# Nanobody variants against a bacterial dUTP diphosphatase

The starting design was a 124-residue nanobody that sat with all three CDR loops against a patch of strands and loops on a bacterial dUTP diphosphatase. Every structure here was computed rather than measured, as was every gain, loss or lack of change.

Target sequence: MTEDAPVLRVKRLRPGARLPTRATEGAAGLDLYACLDGDLTLGPDPVLVPTGIAIELPPGYEAQVRPRSGLSAQGVAVAFGTIDADYRGEVLVTMYTVGTRPPHTVHHGDRIAQLVVARVESPLVQEADELSSTARGPGGHGSTGR

Starting nanobody: AVQLQASGGGFVQPGGSLRLSCAASGFTSGILAMGWFRQAPGKEREFVSYILWRTGSTYYEDSVKGRFTISRDNSKNTVYLQMNSLRAEDTATYYCAANTGVHFLFRPSDYDYWGQGTQVTVSS

A model of the two together, with the target as the first chain:
């Protein structure tokens, strides 16, 4: 609108659902919380973990479900997901454990992911036979010593 | 692969009830959620309800909330849709579907496997 910050509207789908919160003023994302009737044990098979919320984004924005670094360090994966501006279903988080990590228990109210709201462009796609030149080039010295 | 077999459709008067069933078979360990969709003639398939496989959490499209109940029987790999207080606008072919790979459950494209439809007709 005329202001610089978009508004994220949130609907609680169930009484125990918790609204997304920003842990610090400078945080890039909003914490998402599990909304469960009882504990849920994660293993290597993916599970859809409900948040009990639905969201409304303004046009031209998306929301991204991203992992939290603390959980990632413990071997708990969160599938990255894009939420389009017209999606009104429950926000669900796909979670599982990786490698040989022990099972992980999710409790109701746990922070399971983060939600990042971002403006998104809708570019036109054009096939090209050639791409423009850059100082790096297609491959000669373009490698930076890696 | 997952195979889905839907049944339970029929004719019913307004205000009546029906119970749809959807039996899943094959590699059902990959199922994350099961859902019901419906399609009236000349219209797109529209979302009705889903149930999360591990938690039993449910979600309903607004027009059916309070009238329809989705449930599951873990021992039979079967989901049900109990439809009460049926109205003429509920007339449609009903499809069950299974999600095995994505974390959205509202659109038909969010579901990997589909059962054959079962007809529900509500008329006086």
């Amino acid at each position: 609108m005329t202001e610089d910050a978009p508004v994220l509207r949130v609907k609680r789908l169930r009484p125990g659902a918790r609204l997304p919160t920003r842990a610090t003023e400078g945080a890039a994302g909003l914490d998402l919380y599990a909304c469960l009737d009882g504990d849920l044990t994660l293993g290597p098979d993916p599970v859809l973990v409900p948040t009990g919320i639905a969201i409304e984004l303004p046009p031209g924005y998306e929301a991204q479900v991203r992992p939290r670094s603390g959980l990632s360090a413990q071997g708990v994966a969160v599938a990255f997901g894009t939420i389009d501006a017209d999606y009104r279903g429950e926000v669900l988080v796909t979670m599982y454990t990786v490698g040989t990590r022990p099972p992980h228990t999710v409790h109701h109210g746990d922070r399971i992911a983060q939600l990042v709201v971002a403006r998104v462009e809708s570019p036109l796609v054009q096939e090209a036979d050639e791409l423009s030149s850059t100082a790096r080039g297609p491959g000669g010295h373009g490698s930076t010593g890696r | 692969a997952v195979q889905l077999q839907a049944s339970g459709g029929g004719f019913v008067q307004p205000g009546g009830s029906l119970r749809l069933s959807c039996a899943a078979s094959g590699f059902t360990s990959g199922i994350l959620a099961m859902g019901w969709f419906r399609q009236a003639p000349g219209k797109e398939r529209e979302f009705v309800s889903y149930i999360l496989w591990r938690t039993g959490s449910t979600y309903y499209e607004d027009s059916v909330k309070g009238r329809f109940t989705i449930s599951r029987d873990n021992s039979k790999n079967t989901v049900y849709l109990q439809m009460n207080s049926l109205r003429a606008e509920d007339t449609a072919t009903y499809y069950c579907a299974a999600n095995t790979g994505v974390h959205f459950l509202f659109r038909p494209s969010d579901y990997d496997y589909w059962g054959q439809g079962t007809q529900v007709t509500v008329s006086s």

Residues are numbered sequentially along each chain, without an antibody scheme.

The binder's L32, L52 and L105, one from each CDR, gathered around target L48, reaching P46, P50 and L92 between them. In CDR2, R54 lay against target L40 and V47 and hydrogen-bonded to the T41 backbone, while T55 also touched L40. Binder S57 met target R14 and P50, and binder Y50 and Y59 reached toward target E90. From CDR3, H103, F104, F106 and R107 followed the target stretch from G81 to Y87. This design served as the first reference, meaning the best design so far, from which each mutant was made and against which it was judged.

## T58V, F104S and L105I

The model suggested that T58V, F104S and L105I together left affinity for the target about where it was. Position 58 only grazed target R14 as either residue, and isoleucine at 105 kept the leucine's packing against target L48 and L92. The larger change was at 104, where phenylalanine had covered target T82, I83 and Y87 and serine merely brushed Y87. Binder V102 picked up target T94, which may have compensated, although the separate effects could not be untangled. The reference was unchanged.

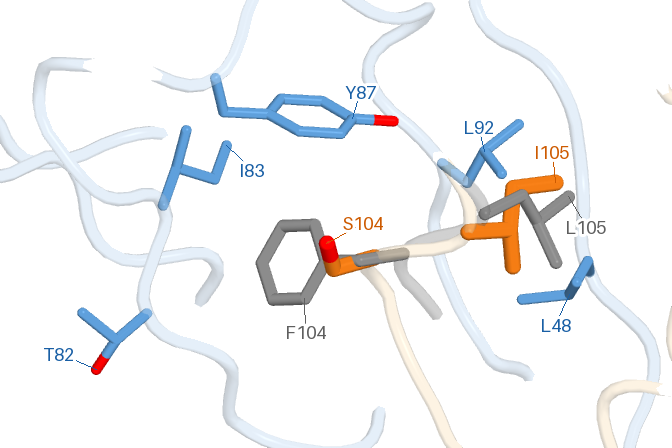
Close-up of F104S and L105I, with old side chains in gray, new ones in orange, and target L48, T82, I83, Y87 and L92 in blue. Only one of the repeated predictions is pictured each time, with dashes for its possible hydrogen bonds; some don't hold up in repeat predictions, and the text doesn't count them.

## Y50H

For the Y50H mutant, predicted binding persisted essentially unchanged. The tyrosine had hydrogen-bonded to target E90, whereas the shorter histidine made no lasting contact. That bond was probably worth little, as often happens when water can satisfy both partners. The mutation was not kept.

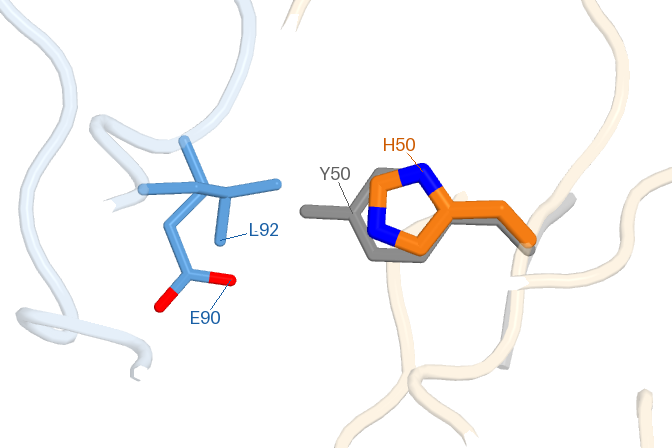
Close-up of Y50H with target E90 and L92.

## L52F

Carrying L52F, the nanobody was predicted to be a far weaker binder than the reference. Leucine had nestled among target L48, P50 and L92, but with phenylalanine the nanobody could not be placed reliably. Both side chains are hydrophobic, so the likely problem was shape: a broad, rigid ring may not fit where a branched aliphatic group does. L52 stayed.

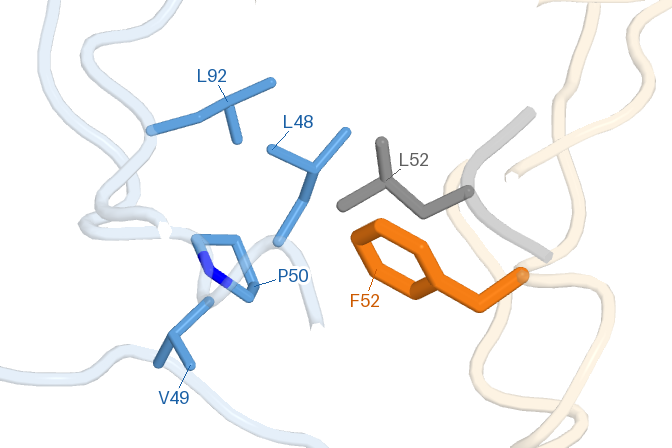
Close-up of L52F with target L48, V49, P50 and L92.

## Y59K

The model suggested that Y59K left affinity far lower than before. This CDR2 tyrosine had rested on target L13, G89 and E90 and hydrogen-bonded to the R88 backbone. The mutant had no dependable pose to inspect. Lysine might look like a partner for E90, but it plausibly could not replace the flat packing surface of the ring, and it would bring positive charge near target R14 and R88. The tyrosine was retained.

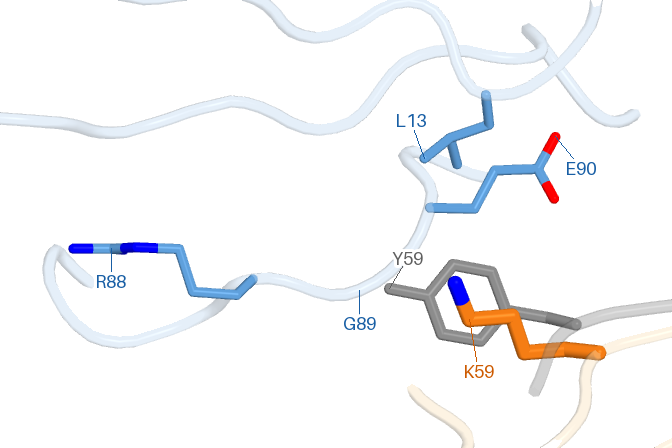
Close-up of Y59K with target L13, R88, G89 and E90.

## L52Y

For the L52Y mutant, computed binding deteriorated sharply. The leucine's fit against target L48, P50 and L92 again gave way to an uncertain placement. Since phenylalanine and tyrosine fared alike, their shared aromatic bulk was a likelier cause than the tyrosine hydroxyl. The starting design remained the reference.

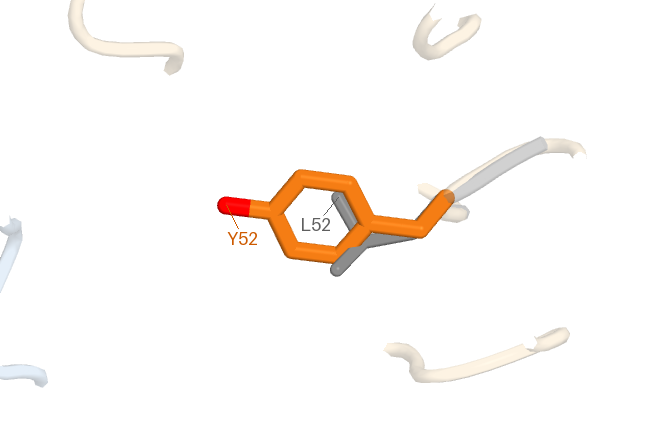
Close-up of L52Y, with the old binder laid onto the new pose and no target residue near enough to be drawn.

## F106P

With F106P, the nanobody was expected to bind more strongly than the reference. Both residues packed against target Y87, so the contacts did not explain the gain. Proline restricts the backbone and may have helped hold CDR3 in a suitable shape, or the phenylalanine may simply have been larger than this spot needed. This mutant became the reference.

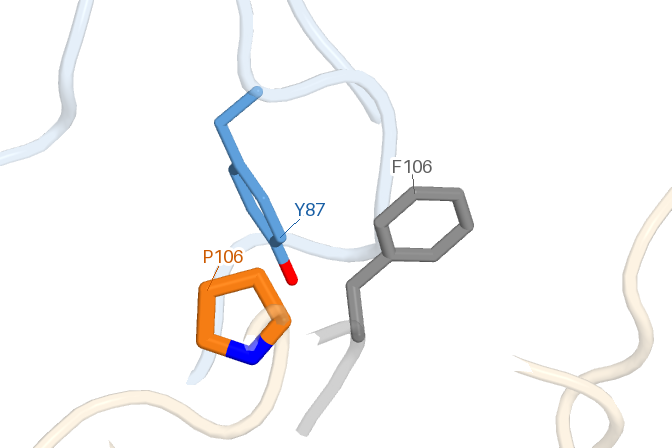
Close-up of F106P with target Y87.

## V102P

Modelling indicated that V102P left affinity much as it was. In the new reference, this CDR3 valine touched target A79 and T94, and its backbone hydrogen-bonded to T94. Proline, which has no amide hydrogen to donate, kept only the packing against T94. Either the lost interactions were minor or a stiffer loop made up for them. Valine was carried forward.

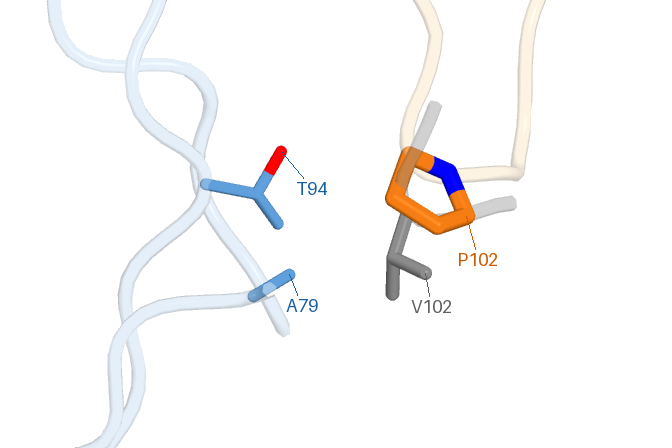
Close-up of V102P with target A79 and T94.

## G30S, P106L and R107K

For the mutant combining G30S, P106L and R107K, predicted binding improved. Position 30 in CDR1 had no stable contact before or after. Leucine at 106 kept target Y87 and extended to G89, while lysine at 107 gave up the arginine's salt bridge to target D84 and found no steady replacement. Nearby, binder F104 traded target L92 for Y87, and binder V102 lost its backbone hydrogen bond to target T94.

Better nonpolar coverage around Y87 may have outweighed the polar losses, but no single mutation could take the credit. Evidently neither the salt bridge nor the proline was indispensable. All three mutations entered the reference.

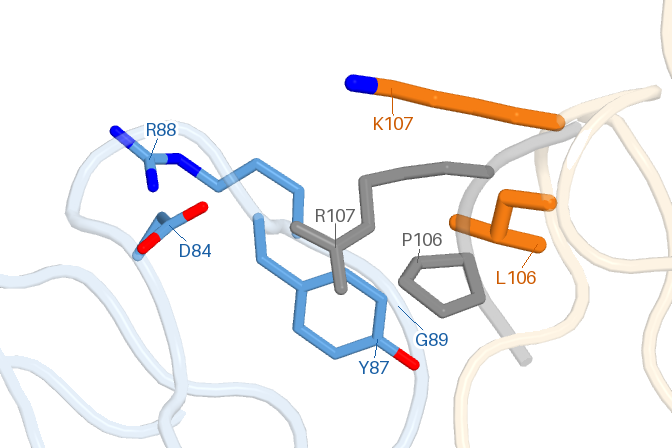
Close-up of P106L and R107K with target D84, Y87, R88 and G89.

## S57G

Carrying S57G, the nanobody was modelled as a weaker binder than the reference. The CDR2 serine had hydrogen-bonded to target R14 and leaned on P50, and glycine, having no side chain, did neither. Either loss could have mattered, as could the extra backbone freedom of glycine. The mutation was dropped.

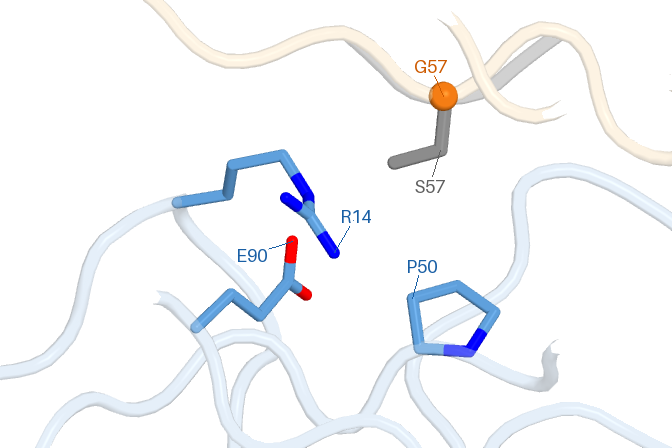
Close-up of S57G with target R14, P50 and E90.

## L32F

The model put the affinity of L32F below that of the reference. Phenylalanine in this CDR1 position still lay against target P46 and L48, as leucine had, but binder H103 lost its contact with target G81. The larger ring reached no new partner and may have disturbed the seating of CDR3. L32 was retained.

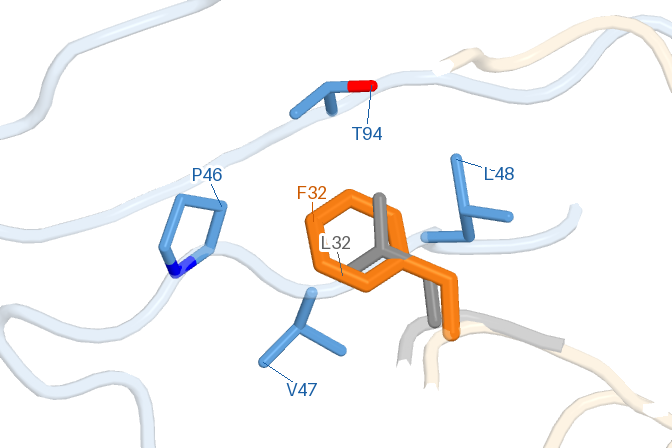
Close-up of L32F with target P46, V47, L48 and T94.

## Y50R, L52V and R54Y

For the CDR2 mutant with Y50R, L52V and R54Y, predicted binding fell steeply. In the reference, Y50 only skimmed target E90 and L92, but L52 still sat among L48, P50 and L92, and R54 combined packing on target L40 and V47 with its hydrogen bond to the T41 backbone. The mutant yielded no trustworthy pose. Valine may have been too short to replace leucine, and tyrosine would struggle to mimic arginine's long stem and polar tip, but the blame could not be divided among the three mutations. None was kept.

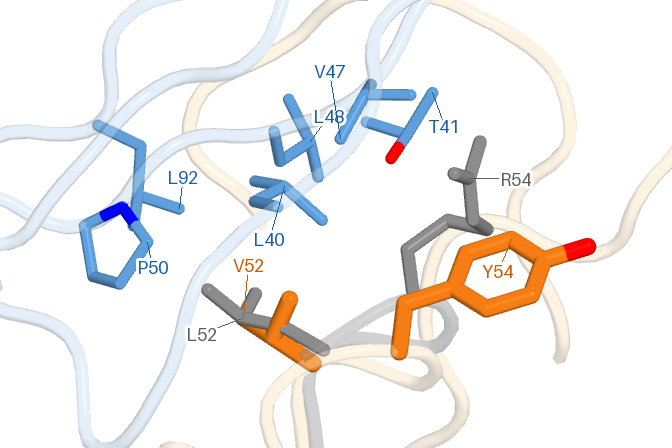
Close-up of R54Y and L52V with target L40, T41, V47, L48, P50 and L92.

## Y59P

Bearing Y59P, the nanobody was expected to bind more weakly than the reference. The tyrosine had been covering target L13 and G89, and proline made no persistent contact. Binder S57 also lost its hold on target R14 and P50, although binder T55 gained P50 and binder F104 gained target T82. Taken with Y59K, this suggested that the ring's packing mattered, and proline may additionally have distorted the neighboring backbone. Y59 stayed.

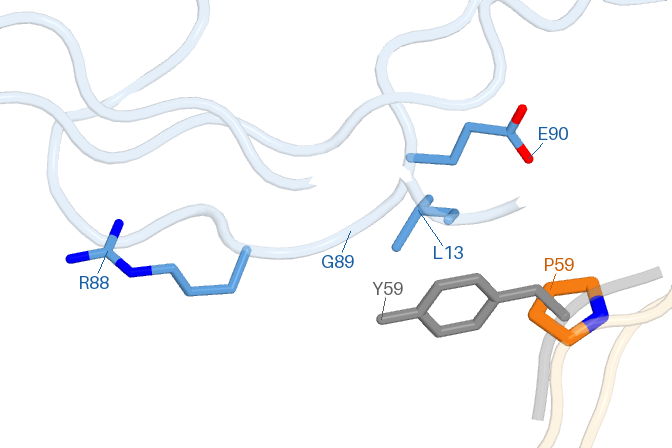
Close-up of Y59P with target L13, R88, G89 and E90.

## A33L

The model suggested that A33L left affinity lower than before. Locally the change looked attractive, since the CDR1 alanine had scarcely reached target L48 and leucine packed against it. However, binder L105 came away from target L48 and L92, and binder H103 from target G81. CDR3 settled differently, with V102 on target T94 and F104 on target V65 and G81. The new leucine seemed to compete with L105 for surface that was already well covered. Alanine was retained.

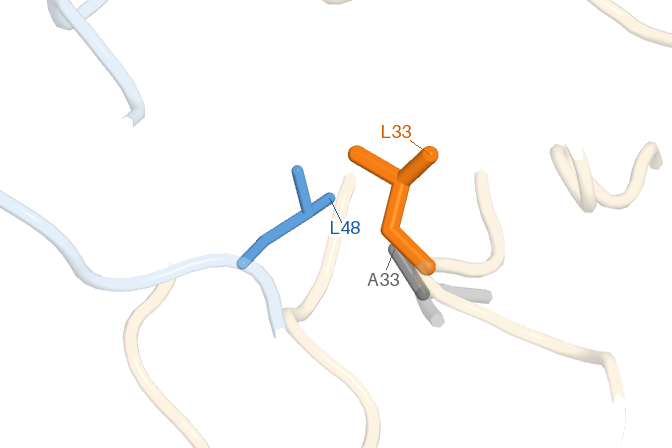
Close-up of A33L with target L48.

## S57T

For the S57T mutant, computed binding improved. Threonine kept the packing against target P50 but lost the serine's hydrogen bond to target R14. This put S57G in a clearer light: both mutations removed that bond, yet only glycine also abandoned P50. The packing was therefore probably the more valuable interaction, and threonine's extra methyl group may have fitted the proline ring better or steadied the backbone. This mutant became the reference.

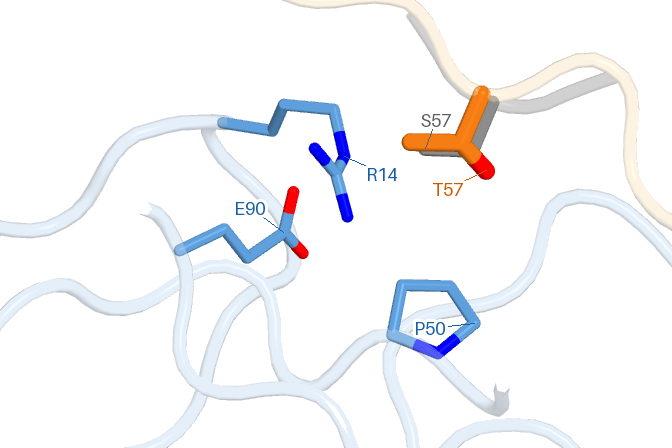
Close-up of S57T with target R14, P50 and E90.

## L32V, H103T and L105G

Carrying L32V, H103T and L105G, the nanobody was predicted to be a much weaker binder than the reference. Beforehand, binder L32 had packed against target P46 and L48, and binder L105 against L48 and L92, while H103 made only glancing contacts, including target F80, G81 and T82. Afterward, no convincing placement emerged. Shortening one leucine and removing another's side chain plausibly stripped too much cover from L48, although a contribution from H103T could not be excluded. The reference stood.

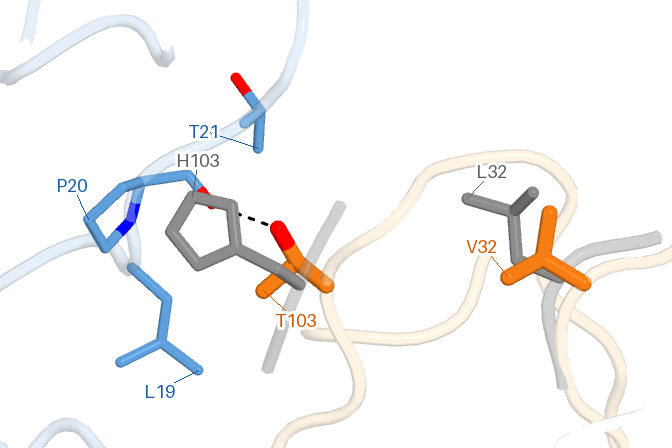
Close-up of H103T and L32V, with the old binder laid onto the new pose and target L19, P20 and T21 drawn.

## The final design

The best design overall was the S57T mutant, which differed from the start by G30S, S57T, F106L and R107K.

Final nanobody: AVQLQASGGGFVQPGGSLRLSCAASGFTSSILAMGWFRQAPGKEREFVSYILWRTGTTYYEDSVKGRFTISRDNSKNTVYLQMNSLRAEDTATYYCAANTGVHFLLKPSDYDYWGQGTQVTVSS

It ranked far above the starting design, and its interface was predicted with confidence. The leucines around target L48 remained in place, as did the contacts of binder R54 and T55. Binder S30 hydrogen-bonded to target D45 in this structure, although it had shown no steady contact when introduced, so the value of that bond was uncertain.

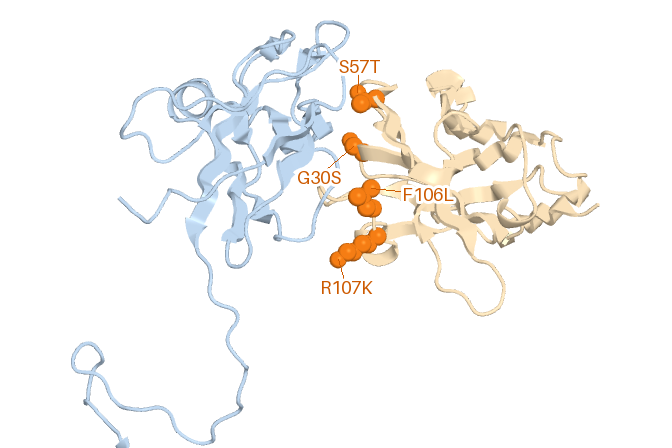
The whole final complex, with the target in pale blue, the binder in pale orange and the side chains that differ from the start as orange spheres.

## What this target wants from a binder

The predictions favored closely fitted aliphatic side chains over the target's P46, L48, P50 and L92, supplied by leucines at binder positions 32, 52 and 105. Isoleucine at 105 was tolerated in one combination, and position 33 did better as alanine than as leucine.

Around that core, they favored threonine at 57 against target P50 and tyrosine at 59 against target L13 and G89. Arginine at 54 held target L40, T41 and V47 in both the first and final designs, though it was never changed alone. Beside target Y87, a nonaromatic hydrophobic residue at 106 was preferred. The polar links to target R14, D84 and E90 appeared expendable.

The changes to avoid, by these predictions, were aromatic rings at 32 or 52, extra bulk at 33, glycine at 57, lysine or proline at 59, and combinations that trimmed the central leucines.